A nanobody against a ketopantoate reductase C-terminal domain-containing protein

The target was a ketopantoate reductase C-terminal domain-containing protein from Sphingomonas, and the binder a nanobody of 124 residues. All structures were modelled, and whether a change raised, lowered or preserved binding was computed rather than measured.

Target sequence: MQQDGMLKARAELCERIDGLRAAIANGPIAGLCDKASDVRHLAQRYQLRPVADLAWKLEGRLARGERGPSVIDMLSLMREASENGRAAPHAASPSVAAASARVM

Starting design: QVQLVESGGGLVQAGGSLTLSCVASGRTLSTYTVGWFRQAPGKEREFVAAIRRSGGSTNYADSVKGRFTISRDDAKNTVYLQMNSLKPEETAVYYCAATPISLSTFDEELFQYWGQGTQVTVSS

Predicted complex (target, then binder):
Amino acid sequence: MQQDGMLKARAELCERIDGLRAAIANGPIAGLCDKASDVRHLAQRYQLRPVADLAWKLEGRLARGERGPSVIDMLSLMREASENGRAAPHAASPSVAAASARVM
Amino acid sequence: QVQLVESGGGLVQAGGSLTLSCVASGRTLSTYTVGWFRQAPGKEREFVAAIRRSGGSTNYADSVKGRFTISRDDAKNTVYLQMNSLKPEETAVYYCAATPISLSTFDEELFQYWGQGTQVTVSS
Repeated sequence: MQQDGMLKARAELCERIDGLRAAIANGPIAGLCDKASDVRHLAQRYQLRPVADLAWKLEGRLARGERGPSVIDMLSLMREASENGRAAPHAASPSVAAASARVM
Repeated sequence: QVQLVESGGGLVQAGGSLTLSCVASGRTLSTYTVGWFRQAPGKEREFVAAIRRSGGSTNYADSVKGRFTISRDDAKNTVYLQMNSLKPEETAVYYCAATPISLSTFDEELFQYWGQGTQVTVSS
């Protein structure tokens, strides 16, 4: 049912992430945060939770004015997850990276 | 999916050495950046060392440079951390972690897969 929509969603996510990456150096904070929020909402709609989780964390970093290498690395990971990641529909799971990183 | 299992932890006297291993299953690590992190009791987890994809560059926390060496053996799907001249403050749980991208920073949030950890205790 959503196979064609998923392929289009992944392509759209990659395009939006590329646009966000291109804007990082000189874009206004509000615009960057809006672009990251758009990525998060699209990823949520298609249950691409790793992308949505990264986008949410990215929004916070951008709101604090961060634009350095860590933000660039996060965009790279978001793009990888959008292109090649698996959908993860279970809502109760903590984010794959963040929860595991601190507890395990 | 990638599953990581650390081993090689234990009790060692200050000045001693240990080698930690991180064995992966499910997928090959050859294209992954693999890092070691550690968490001492009551402290935040901190970066120790990383090695980029097969044959790639390494990075170390300043506190371990010259004493620790990270390496990989892709035929065994294993990453090693050789720890020499160990100090009591290096007592911690050591975690192996992996991410499918090349990183310029080693923020733990950028690592997708994590092992369960192995305890290293360095006695005075």

Residues are numbered sequentially along each chain, not by an antibody scheme. The starting design sat with CDR3 along the target helix running from Pro69 past Glu80. Binder Pro100 and Ile101 covered target Leu77 and Glu80, and binder Gln112 also met Leu77. Target Asp73 lay against binder Leu103 and Leu110 and took hydrogen bonds from Ser104 and Thr105. Binder Asp107 and Glu109 formed salt bridges with target Arg61, and Glu108 with target Arg102. Each trial made two mutations in the parent, the best design so far, all in CDR3 unless noted.

Trial 1 combined p.Pro100Arg and p.Ser102Tyr. Seemingly, the variant's predicted affinity was lower than the parent's. Arg100 made a salt bridge with target Glu80 but gave up the proline's packing against Leu77, while Tyr102, like the serine, only grazed target Asp73. The pose shifted, and an exposed ion pair may have been poor compensation for a rigid, nonpolar ring.

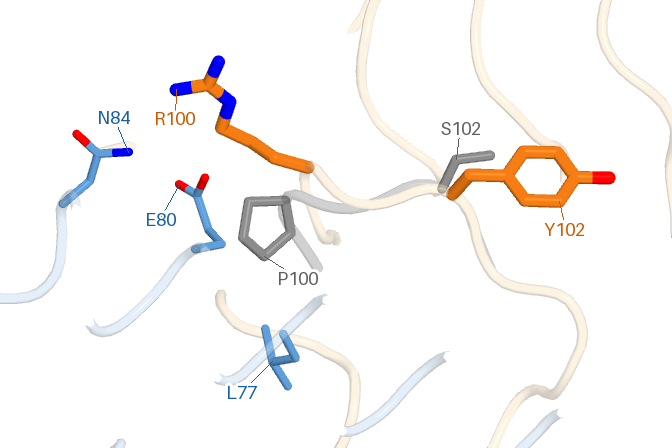
Mutations p.Pro100Arg and p.Ser102Tyr near target Leu77, Glu80 and Asn84, with old side chains gray, new ones orange and target residues blue. Only one of the repeated predictions is pictured each time, with dashes for its possible hydrogen bonds; the text counts only contacts that most of the models share.

In trial 2, the predicted effect of p.Leu103Phe and p.Thr105Arg on binding was strongly negative. The model could not place the binder reliably. Thr105 had nestled against target Pro69 and Ser70 and hydrogen-bonded to Asp73, which Leu103 also touched. Two larger side chains may have crowded this spot.

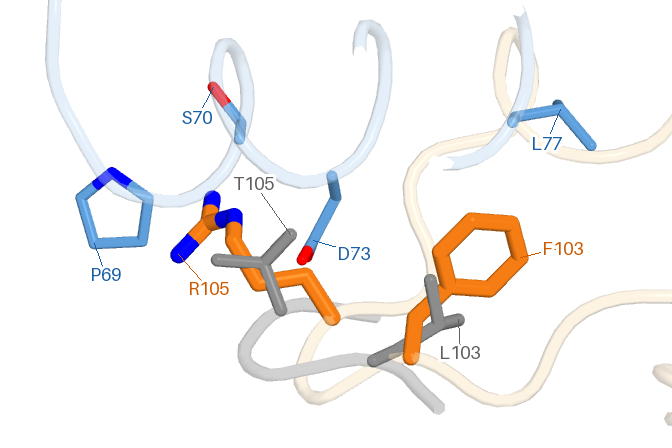
Mutations p.Leu103Phe and p.Thr105Arg with target Pro69, Ser70, Asp73 and Leu77.

Trial 3 introduced p.Ser102Gly and p.Glu109Pro, and predicted binding was diminished. Pro109 rested against target Lys57 but could not keep the salt bridge to Arg61, and Gly102 stayed at the fringe. In the shifted pose, binder Asp107 gained a hydrogen bond to target Ser70, apparently too little to offset the lost charge pair or an altered loop backbone.

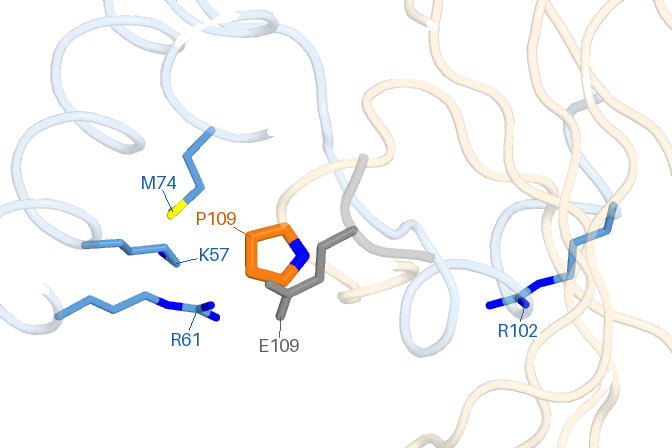
Mutation p.Glu109Pro with target Lys57, Arg61, Met74 and Arg102.

Carrying p.Ser104His and p.Glu108Tyr, the binder of trial 4 formed a stronger predicted interaction than the parent. The pose adjusted, and His104 kept the hydrogen bonds to target Asp73 while adding packing against it and Pro69. Tyr108 lost the salt bridge to target Arg102 and hardly reached it, so that bridge looked dispensable. The added packing plausibly helped, and both mutations were carried forward.

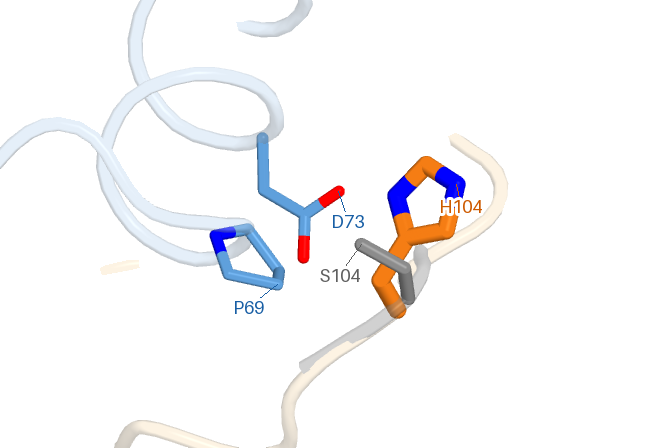
Mutation p.Ser104His with target Pro69 and Asp73.

In trial 5, p.Ile101Met and p.Leu103Asn made predicted binding much weaker. No dependable pose emerged. In the parent, Ile101 spanned target Asp73, Ser76, Leu77 and Glu80, with Leu103 alongside at Asp73. A flexible chain and a polar amide may have loosened this nonpolar cover.

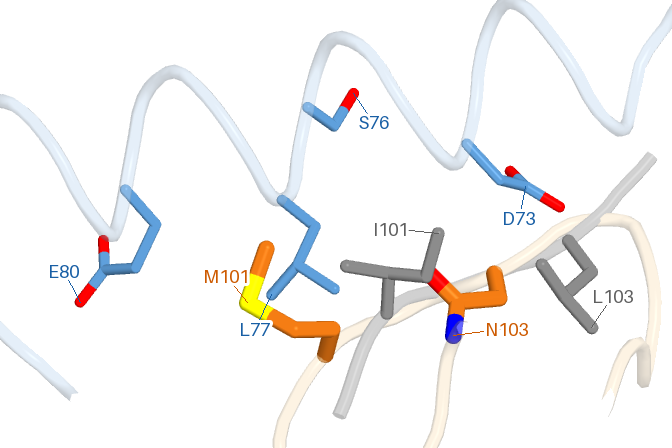
Mutations p.Ile101Met and p.Leu103Asn with target Asp73, Ser76, Leu77 and Glu80.

Computationally, the trial 6 binder carrying p.Asp107Ser and p.Gln112Asn bound less favorably than the parent. Both side chains were shorter and the pose moved. Ser107 lost the salt bridge to target Arg61 and Asn112 scarcely reached target Leu77, so either loss could have been responsible.

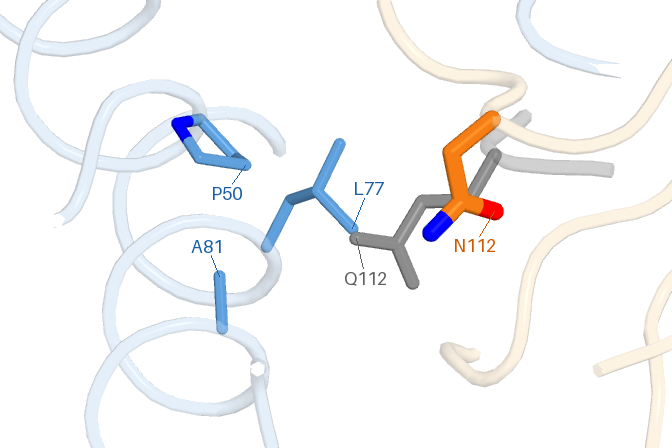
Mutation p.Gln112Asn with target Pro50, Leu77 and Ala81.

Trial 7 paired p.Thr99Leu with p.Ile101Met, and the variant's computed affinity was far below the parent's. Leu99 pressed against target Leu77, which the threonine had only brushed, and Met101 kept the isoleucine's contacts except Asp73. But as the binder shifted, its Pro100 left target Leu77 and Glu80, and its Gln112 left Leu77. The new contact seemed to come at the expense of established ones.

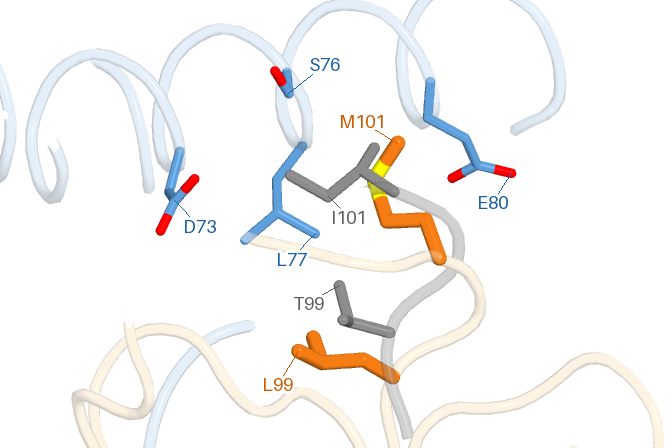
Mutations p.Thr99Leu and p.Ile101Met with target Asp73, Ser76, Leu77 and Glu80.

In trial 8, the modelled effect of p.Ser54Gly, in CDR2, and p.His104Met was positive. Binder position 54 had no lasting target contact in either form. With the pose readjusted, Met104 gave up the side-chain hydrogen bond to target Asp73, kept the backbone one, and extended its packing from Pro69 and Asp73 to Ile72. A nonpolar chain would suit that proline and isoleucine, though the glycine's share was not separated. Both mutations entered the parent.

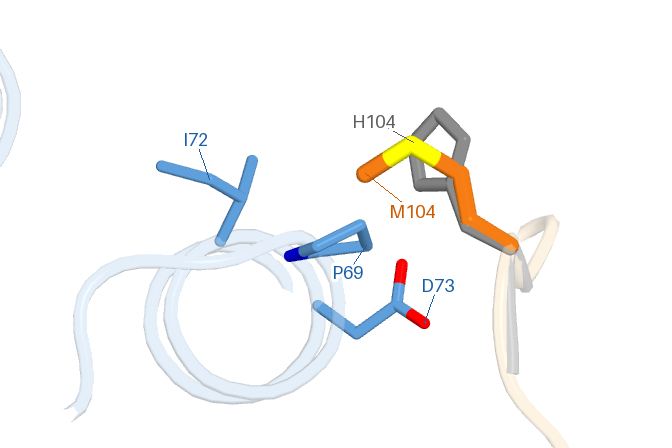
Mutation p.His104Met with target Pro69, Ile72 and Asp73.

Trial 9 tested p.Asp107Phe with p.Gln112Phe, and predicted binding was roughly preserved. Gln112 had touched target Leu77 and the target's own Met104, whereas Phe112 settled among target Pro50, Leu54, Leu77 and Ala81. Phe107 lay against target Arg61, Ser70 and Met74, but in the new pose neither it nor binder Glu109 formed a salt bridge with Arg61. Nonpolar gains and electrostatic losses may have cancelled. The parent was retained.

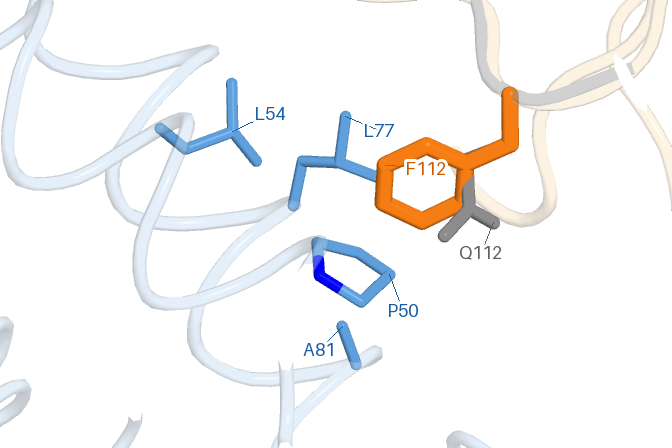
Mutation p.Gln112Phe with target Pro50, Leu54, Leu77 and Ala81, the old binder laid onto the new pose.

Carrying p.Leu103Pro and p.Thr105Gln, the binder of trial 10 formed a far weaker modelled interaction. Pro103 all but withdrew from target Asp73. Gln105 kept target Pro69 and the backbone hydrogen bond to Asp73, but lost Ser70 and the side-chain bond. Binder Ile101 slid from target Glu80 toward Asp73. The threonine's short hydroxyl-bearing side chain had probably fitted the acid better.

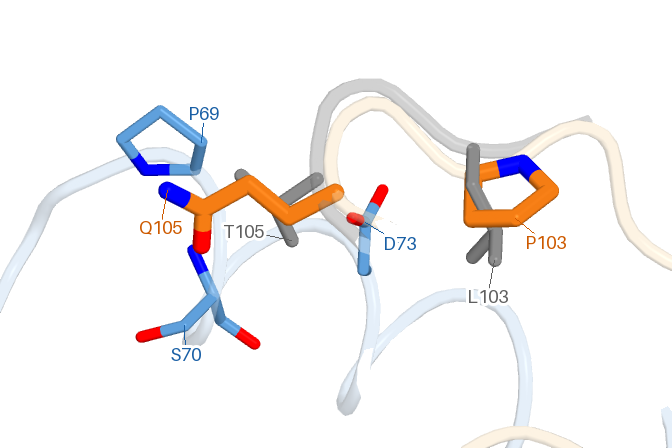
Mutations p.Leu103Pro and p.Thr105Gln with target Pro69, Ser70 and Asp73.

In trial 11, p.Ile101Leu and p.Asp107Glu made computed binding much weaker. Glu107 still paired with target Arg61, and Leu101 held target Ser76 and Leu77 but lost Glu80 as the pose moved. These modest differences did not readily explain so large a drop.

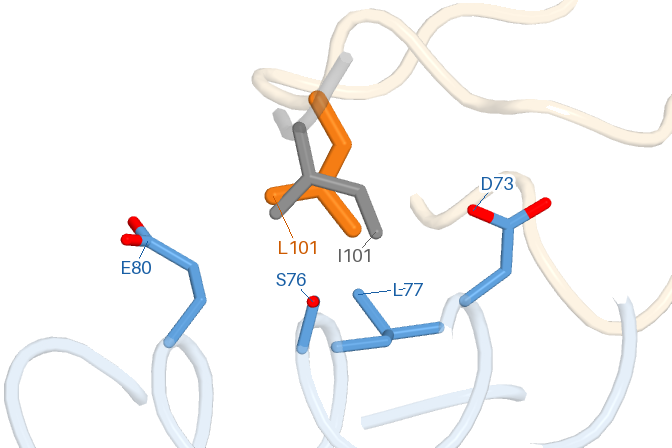
Mutation p.Ile101Leu with target Asp73, Ser76, Leu77 and Glu80.

Computationally, the trial 12 binder carrying p.Glu109Trp and p.Tyr113Lys bound far less favorably than the parent. Trp109 left target Lys57 for Arg61 and Met74, and both salt bridges to Arg61 vanished. Lys113 reached target His90, where the tyrosine had made no steady contact. The shifted pose gave binder Thr31 a hydrogen bond to target Arg86 but brought binder Arg27 and Arg53 near that same positive charge, probably compounding the loss.

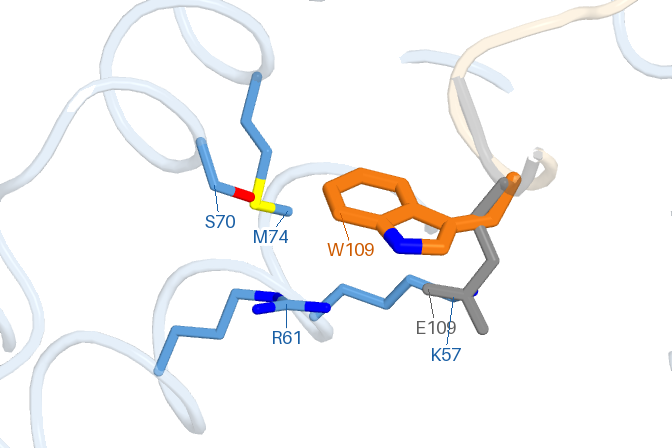
Mutation p.Glu109Trp with target Lys57, Arg61, Ser70 and Met74, the old binder laid onto the new pose.

Trial 13 brought in p.Ile101Lys and p.Asp107Met, and the expected affinity was much lower than the parent's. The binder's position was left uncertain. The pair put a charge where isoleucine had covered target Leu77 and removed an acid facing target Arg61, and either could have unsettled it.

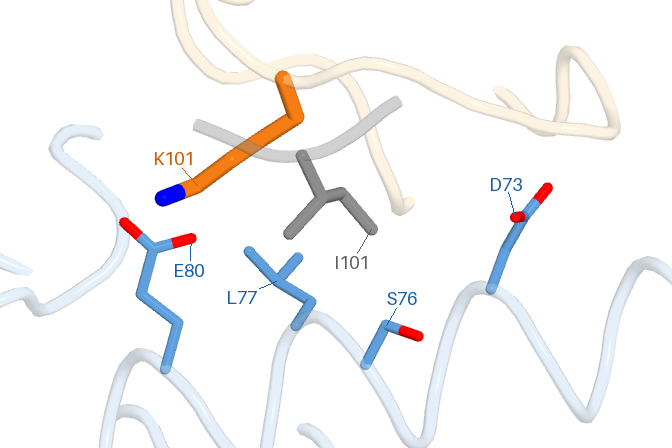
Mutation p.Ile101Lys with target Asp73, Ser76, Leu77 and Glu80.

In trial 14, the computed effect of p.Thr99Tyr and p.Leu103Val was sharply negative. The model settled on no clear arrangement. Tyrosine may have been too bulky beside target Leu77, or valine a poor match for the leucine's place against target Asp73.

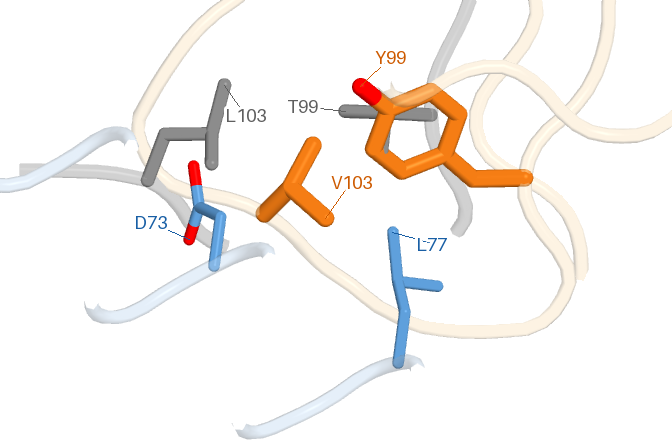
Mutations p.Thr99Tyr and p.Leu103Val with target Asp73 and Leu77.

Trial 15 joined p.Glu109Leu to p.Gln112Trp, and predicted binding was greatly diminished. Leu109 stayed against target Lys57 but lost the salt bridge to Arg61. In the altered pose, Trp112 met target Leu77 and Ala81 without reaching Pro50 or Leu54 as phenylalanine had, so the larger ring apparently offered little in return.

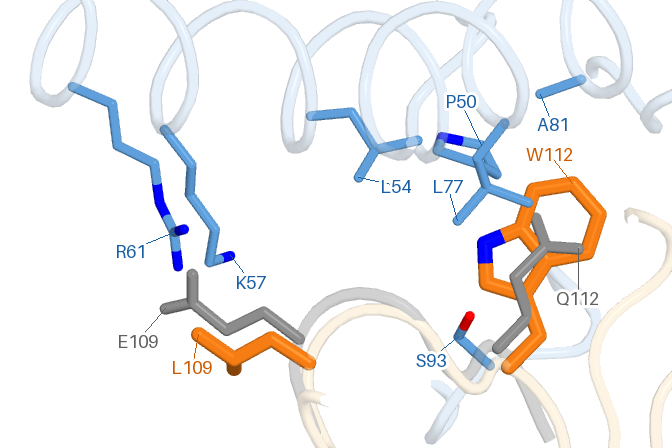
Mutations p.Glu109Leu and p.Gln112Trp with target Pro50, Leu54, Lys57, Arg61, Leu77 and Ala81.

Carrying p.Thr99Ile and p.Leu103Tyr, the binder of trial 16 formed a much weaker predicted interaction. With no trustworthy pose, the cause remained open. The mutations added bulk beside target Leu77 and replaced the leucine at target Asp73, and may have disturbed how the loop lay along the helix.

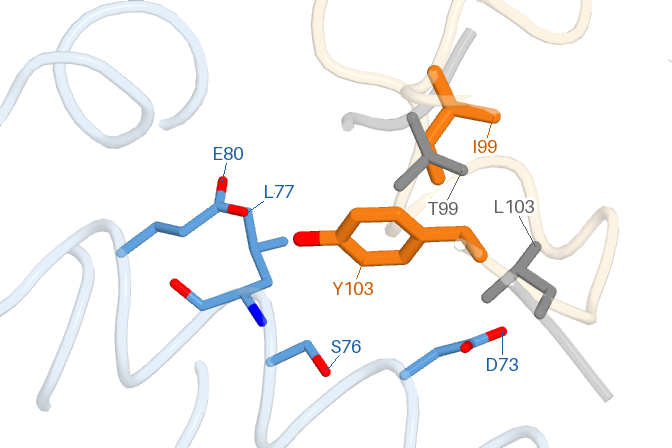
Mutations p.Thr99Ile and p.Leu103Tyr with target Asp73, Ser76, Leu77 and Glu80.

In trial 17, p.Gln112Phe and p.Tyr113Trp made predicted binding stronger. Phe112 again filled the patch of target Pro50, Leu54, Leu77 and Ala81, and also touched Ala88 and Pro89. Trp113, unlike the tyrosine, lay against the target loop at Ala87, Ala88 and Pro89. The pose shifted, bringing binder Pro100 to target Ala87 and binder Arg27 near the like-charged target Arg86. Unlike in trial 9, both Arg61 salt bridges survived, which may have let the added nonpolar packing count. Both mutations were kept.

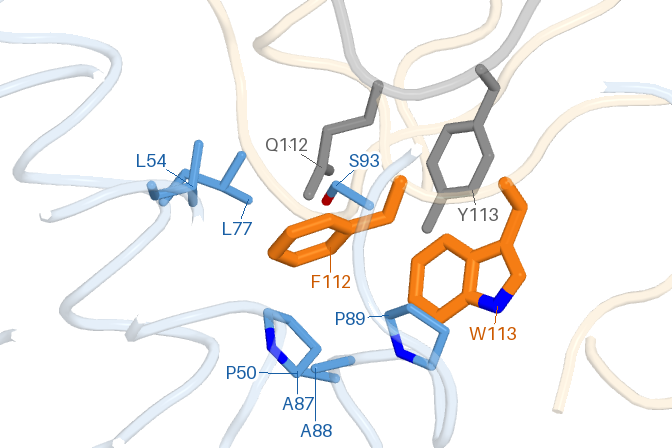
Mutations p.Gln112Phe and p.Tyr113Trp with target Pro50, Leu54, Leu77, Ala87, Ala88 and Pro89.

This variant was the best overall, with a confidently modelled interface and much better predicted binding than the start. It carried p.Ser54Gly, p.Ser104Met, p.Glu108Tyr, p.Gln112Phe and p.Tyr113Trp.

Final design: QVQLVESGGGLVQAGGSLTLSCVASGRTLSTYTVGWFRQAPGKEREFVAAIRRGGGSTNYADSVKGRFTISRDDAKNTVYLQMNSLKPEETAVYYCAATPISLMTFDYELFFWWGQGTQVTVSS

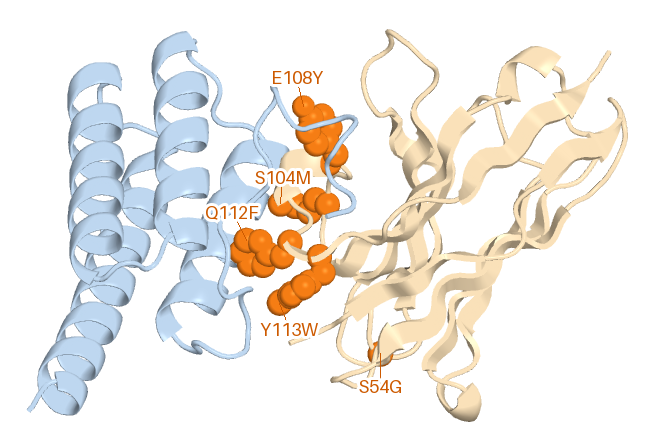
The whole final complex, with the target pale blue, the binder pale orange and side chains that differ from the start as orange spheres.

The predictions favored a CDR3 that kept its fit along the target helix and extended nonpolar contact at either end. The core was binder Pro100 and Ile101 over target Leu77 and Glu80, Leu103 and Leu110 against target Asp73, and Thr105 hydrogen-bonded to that acid. Binder position 104 did best with a long nonpolar chain reaching target Pro69 and Ile72, its backbone still bonded to Asp73. Acids at binder 107 and 109 suited target Arg61. Phenylalanine at 112 with tryptophan at 113 suited the patch around target Leu54 and the loop from Ala87 to Pro89.

The predictions argued against enlarging binder Thr99, replacing Ile101, Leu103 or Thr105 even with similar residues, and giving up the Arg61 salt bridges without compensation. Because mutations always came in pairs, these preferences were inferred from recurring patterns, and none was established for a single residue alone.